How does a binder get a grip on a surface where small hydrophobic side chains lie among charged and polar ones? It has to cover the greasy patches while giving the polar groups beside them either a partner or access to water. That was the problem facing a nanobody against a PepSY domain-containing protein from Alphaproteobacteria.

The target sequence was: MRKSLAILFLFATLGATGLARADEDDCTVPMAQWQPREAVQRVAAEQGVTVRRIKIDDGCYQINGRDASGRKVEIKVNPQTLEVIDIEYDD

The nanobody began as: QVQLQESGGGLVQPGGSLRLSCAASGSVSNIFSMGWYRQAPGKQREPVAISLSDGFTIYAEPVKGRFTISRDNAQNKVYLQMNSLKPEDTAVYYCWLRKALSTEKSWGQGTQVTVSS

Here is the predicted structure of the unmutated complex.
């Protein structure tokens, strides 16, 4: 039944974008469970980071900004739990 | 290093309540998030509730409206008030915390909660 196959492809496209998910999606949180962008602003403020931009990258929130000492920092944040997953400095 | 100690677990009837407590000691400066995970037999550890240092809270969907997280920043404690308990809430409950600008998590040893009908 070809109708079932089309539904399967839609689910695969929405929920599991192939093996590239392991390299491109560090977060696998369904979009309905994401915290609002304002909560990510609070994460940055509570950590002393001045935000330049918040974007979505690899299925996660990413904060681009500067830490309290003025160093450029990129912070990857789980969109449901607001946990910091990765921190990169650009010196 | 930070040490975490949970307390307040036990056996309770369905519909009952428990209050879990967790105290952080040792290197307790710069704590950003504290919260609770749980692990039922045969399942993976899952988040329950998380509190940021400014009082912002996040709840897992199965516990919304029944569980309340609260936090005492002065004493570095976090609490979980669990109301309307169900058998599916039976698990070991783990306290954890993470410091600001760190990916490192600290975990407690866990406290057993059993909801028996």

All the structures here were computed predictions, and each outcome was calculated from the modelled interface rather than measured. Numbering runs sequentially along each chain, with no antibody scheme. Each mutant was built on the best design so far, which we'll call the baseline, and the first baseline could not be placed reliably on the target.

The first swap, F56L in CDR2, was predicted to be neutral. The leucine lay against target R42, but the starting pose was too uncertain to say what the phenylalanine had been doing. The baseline stayed as it was.

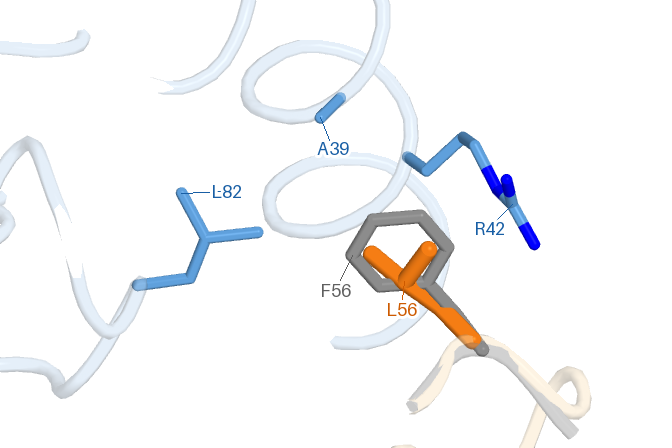
F56L near target A39, R42 and L82, with the old binder laid onto the new pose; in the close-ups the old side chain is gray, the new one orange and the target's residues blue. The close-ups each come from a single predicted structure, whose polar contacts are dashed; some don't hold up in repeat predictions, and the text doesn't count them.

S102M, in CDR3, made no appreciable difference to predicted binding. Methionine offered a longer, greasier side chain, yet it only grazed target V84 and I87, perhaps burying too little to matter. It was not kept.

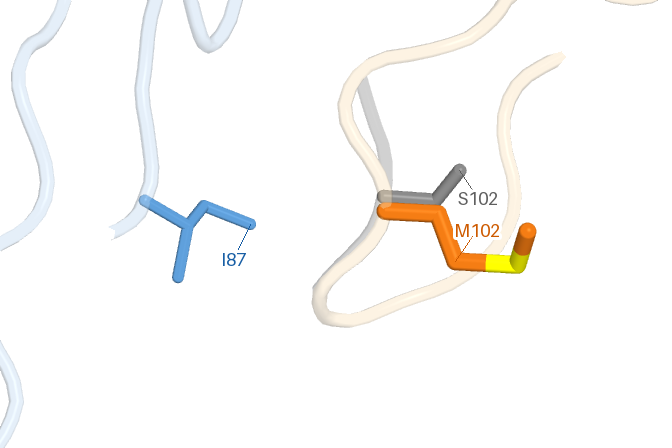
S102M beside target I87.

Back in CDR2, L52F was predicted to strengthen binding. The nanobody now had a credible pose, with the ring resting against V43 in the target's helix and L82 in one of its loops. A broad, flat, nonpolar side chain plausibly spanned those two hydrophobic residues better than leucine could. This mutant became the baseline.

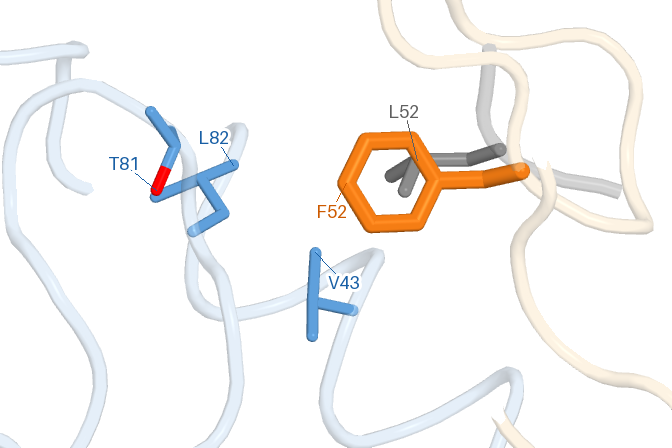
L52F with target V43, T81 and L82.

The pair F52Y/T103Y was predicted to be severely deleterious. Binder F52 had covered target V43 and L82, while T103 in CDR3 had lain along the target strand at I85, D86 and I87. With both tyrosines, the pose became unreliable. The new hydroxyl at 52 or the extra bulk at 103 could have been responsible, and both swaps were dropped.

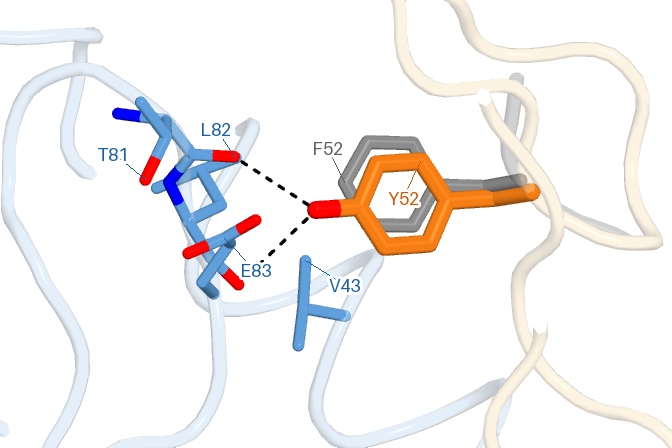
F52Y with target V43, T81, L82 and E83.

I58D, in CDR2, was expected to give a far weaker binder. The isoleucine had nestled against target Q35, T81 and L82, and with aspartate no dependable pose remained. A carboxylate is costly to take out of water, and those uncharged neighbours probably offered little in return. Isoleucine stayed.

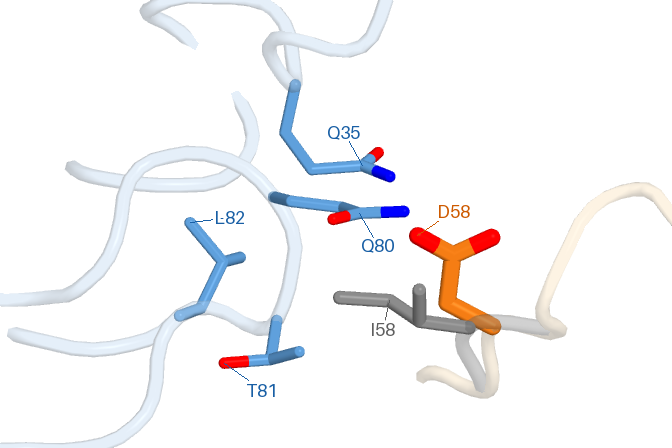
I58D laid onto the earlier design's pose, near target Q35, Q80, T81 and L82.

Next came A100L/L101N/S102V in CDR3, which was predicted to weaken binding. Binder A100 and S102 had only brushed the target, whereas L101 had made a backbone hydrogen bond to target Q47 and leaned on Q47 and V49. The mutant could not be placed with confidence. Losing the leucine's hydrophobic contact was a reasonable suspect, although the other swaps could have contributed. None was kept.

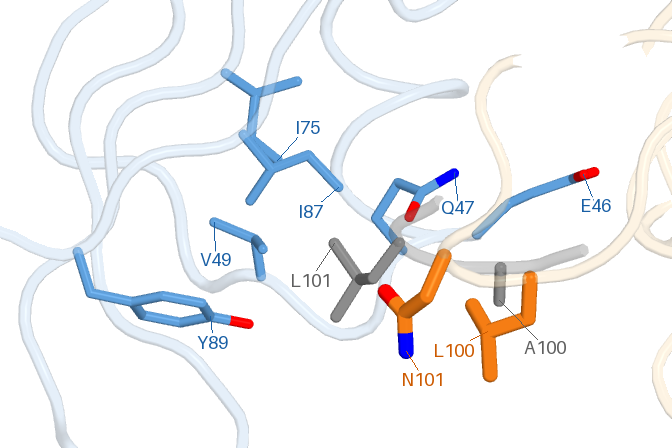
L101N and A100L among target E46, Q47, V49, I75, I87 and Y89.

F32G/A100R was predicted to be strongly beneficial. In CDR1, F32 had pressed against target V43, E46 and Q47, and the glycine scarcely reached E46. In CDR3, where alanine had skimmed target Q47, arginine lay along E46 and hydrogen-bonded to its backbone.

Now look at what happened around that same glutamate. Binder S33 and S53 gained backbone hydrogen bonds to it, F52 came into contact with it, and the negative charge of binder D54 no longer sat close by. Removing the ring may have let the loops settle around the helix, with arginine securing them, but the credit belonged to the pair. Both swaps entered the baseline.

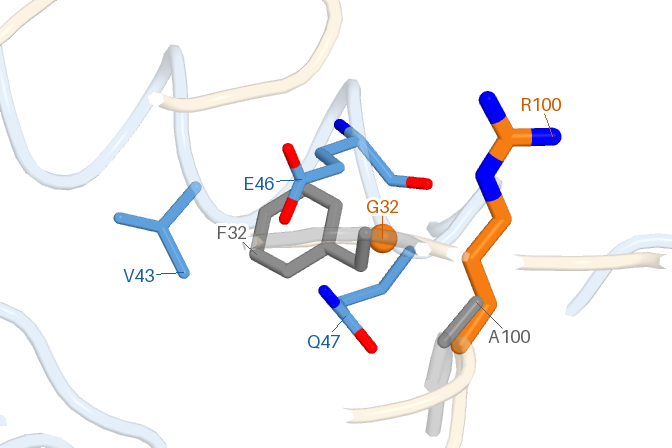
F32G and A100R with target V43, E46 and Q47.

With G32H, predicted binding weakened. Histidine actually touched more of the target than glycine had, contacting E46 and Q47 and hydrogen-bonding to E46. But binder S33 lost its backbone bond to that glutamate, F52 lost contact with target E46 and L82, and binder D54 again approached the like charge of E46. The larger residue seemed to gain its contacts at its neighbours' expense, so glycine remained.

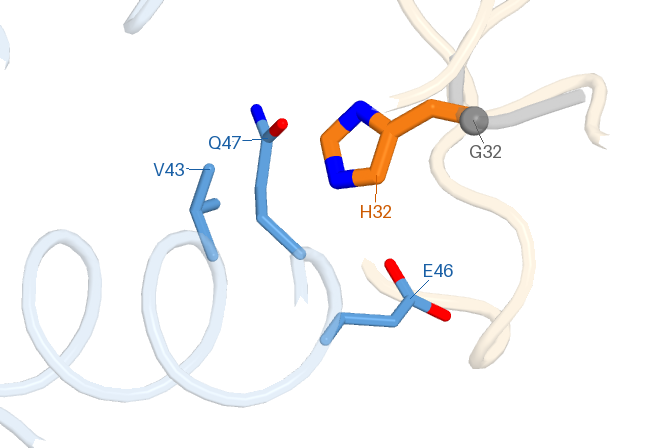
G32H with target V43, E46 and Q47.

S53M/F56L/R98Y came out neutral in the prediction. In CDR2, methionine kept the backbone hydrogen bond to target E46 but gave up the one from serine's hydroxyl, and leucine kept target A39 and R42 while losing L82. In CDR3, R98 had bonded to target Q47 and touched V84; tyrosine instead met E83 and bonded to the V84 backbone. Gains and losses may have cancelled, and the baseline was unchanged.

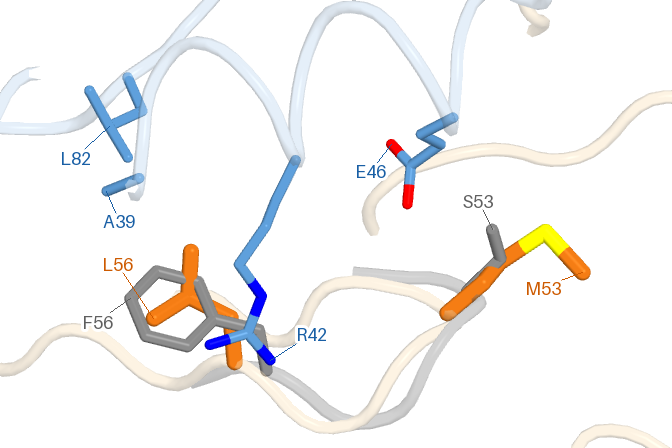
F56L and S53M near target A39, R42, E46 and L82.

For S33V/S53Y, the prediction was a much weaker binder. Both serines, in CDR1 and CDR2, had made backbone hydrogen bonds to target E46, and S53 had used its hydroxyl too. No trustworthy pose survived their replacement. A branched valine or a large ring might have crowded the glutamate away from the binder's backbone, and neither was carried forward.

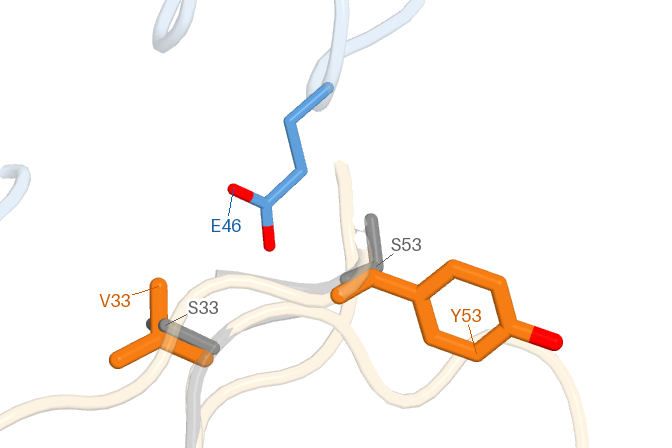
S53Y and S33V around target E46.

F52Y/R98Q/R100A was predicted to be deleterious. Tyrosine retained the ring's contacts and added a hydrogen bond to the backbone of target T81. Glutamine stayed against target V84, exchanging arginine's bond to Q47 for one to the V84 backbone. Alanine gave up R100's hold on target E46. Elsewhere, binder S33 lost its bond to E46, and binder Y37 and I50 came away from target E83. The new bonds apparently did not cover the losses, though no single swap could be blamed. The baseline stood.

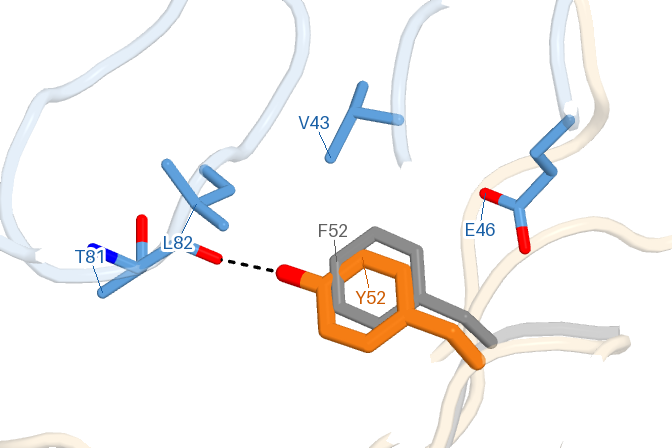
F52Y with target V43, E46, T81 and L82.

F56L, alone on this baseline, was predicted to be beneficial. Phenylalanine had touched target A39, R42 and L82, while leucine touched only R42, so the contacts did not explain the gain. Remember that this swap had been neutral in the starting design: its value evidently depended on the rest of the binder. This time it joined the baseline.

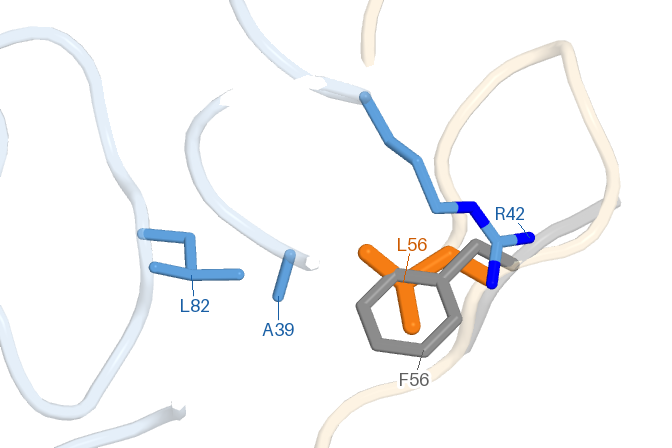
F56L near target A39, R42 and L82.

The CDR2 mutant I50L/S53K/I58F was expected to be a weaker binder. I50 had sat against target T81 and E83, which leucine only skimmed. Lysine, despite its opposite charge, formed no salt bridge with target E46 and kept only the backbone bond. At binder position 58, contact shifted from target Q35 and L82 to Q80 and T81. Binder L56 and W96 picked up target L82 and E83 respectively, but that seemingly did not compensate, and the mutant was set aside.

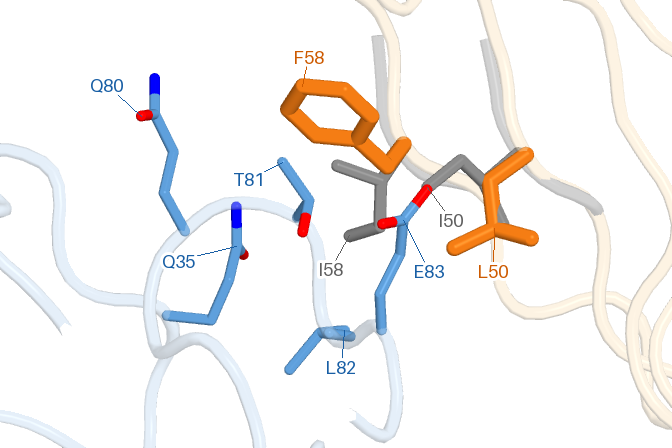
I58F and I50L with target Q35, Q80, T81, L82 and E83.

S53T/S102T/E104R was predicted to strengthen binding. T53 preserved serine's backbone and side-chain hydrogen bonds to target E46. T102 still only grazed target V84 and I87, and position 104 made no lasting contact before or after. Binder W96 did gain contact with target E83. Trading a negative charge for a positive one might have suited this acidic site, but the contacts left the cause open. All three swaps went into the baseline.

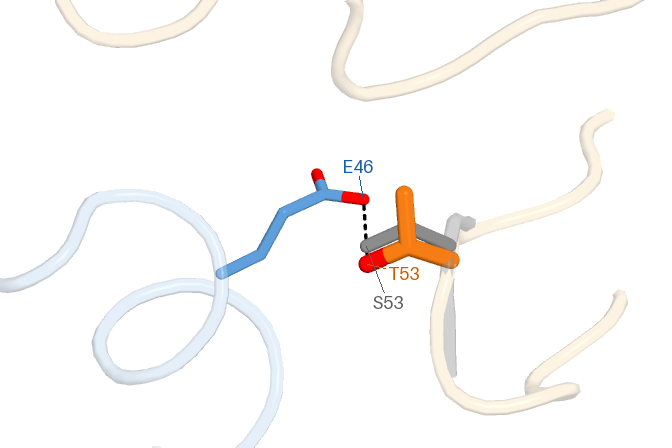
S53T beside target E46.

On its own, F52Y was predicted to be deleterious. The ring still met target V43, E46 and L82, and its hydroxyl bonded to the backbone of T81 and L82. Binder L56 gained target A39, while W96 lost target E83. Perhaps burying the hydroxyl cost more than those bonds repaid, or it nudged the interface out of register. Either reading fitted the earlier mutants containing this tyrosine. Phenylalanine was retained.

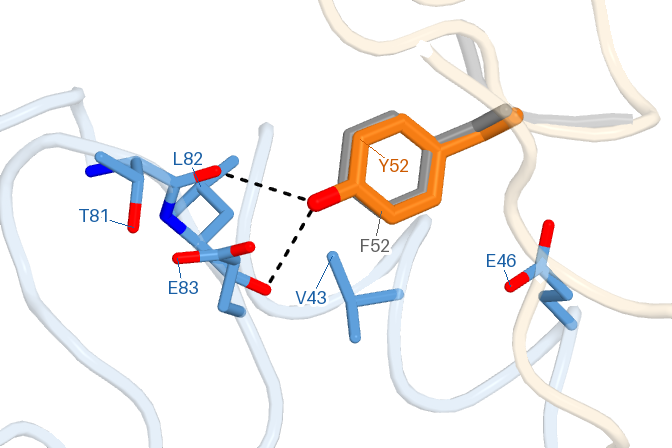
F52Y with target V43, E46, T81, L82 and E83.

G32T/F52Y was expected to bind more weakly than the baseline. Threonine made fuller contact with target E46 than glycine had, and binder R100 gained target Q47. Tyrosine again kept the ring's contacts and bonded to the backbone of target T81 and L82. Since F52Y was unfavorable alone, we could say only that threonine did not rescue it. Neither swap was kept.

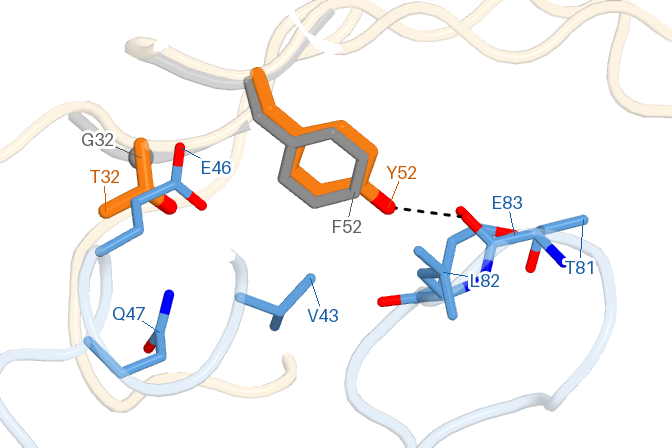
F52Y and G32T with target V43, E46, Q47, T81, L82 and E83.

The best design therefore carried F32G/L52F/S53T/F56L/A100R/S102T/E104R. It had a confidently modelled interface and was predicted to be a far stronger binder than the start.

Its sequence was: QVQLQESGGGLVQPGGSLRLSCAASGSVSNIGSMGWYRQAPGKQREPVAISFTDGLTIYAEPVKGRFTISRDNAQNKVYLQMNSLKPEDTAVYYCWLRKRLTTRKSWGQGTQVTVSS

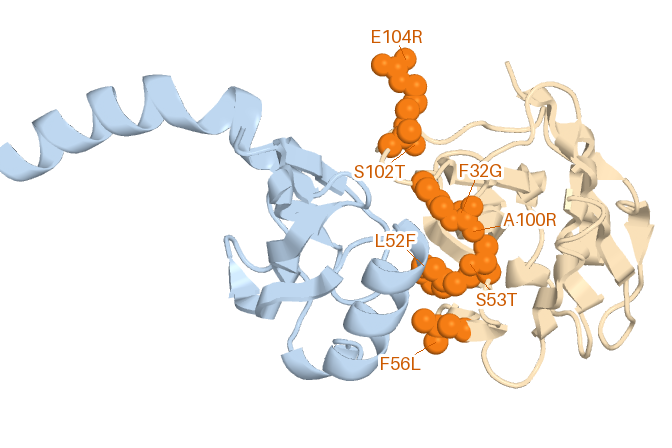
The whole final complex, with the target pale blue, the binder pale orange and the side chains that differ from the start as orange spheres.

So what did this target want? The predictions favored a hydrophobic centre in CDR2, with F52 spanning target V43 and L82 and I58 against Q35, T81 and L82. Beside it, they favored polar partners for target E46: a small hydroxyl-bearing residue at binder position 53, and arginine at 100 together with glycine at 32.

Around that centre, binder L56 rested on target R42 while D54 formed a salt bridge with it. Target E83 received a hydrogen bond from framework Y37, a salt bridge from K105, and contacts from I50 and W96. In CDR3, L101 made a backbone bond to target Q47, and R98 and T103 followed the target from V84 to I87. Most of these surrounding positions were never varied alone, so their preferences remained less certain.

The predictions argued against tyrosine at binder position 52, aspartate at 58 and a bulky residue at 32. From combined swaps, they also cautioned against enlarging 33 and 53 together and, more tentatively, against a polar residue at 101 or a ring at 103. Several mutants gained a hydrogen bond and were still predicted to bind more weakly, so each new contact had to be weighed against what its neighbours gave up.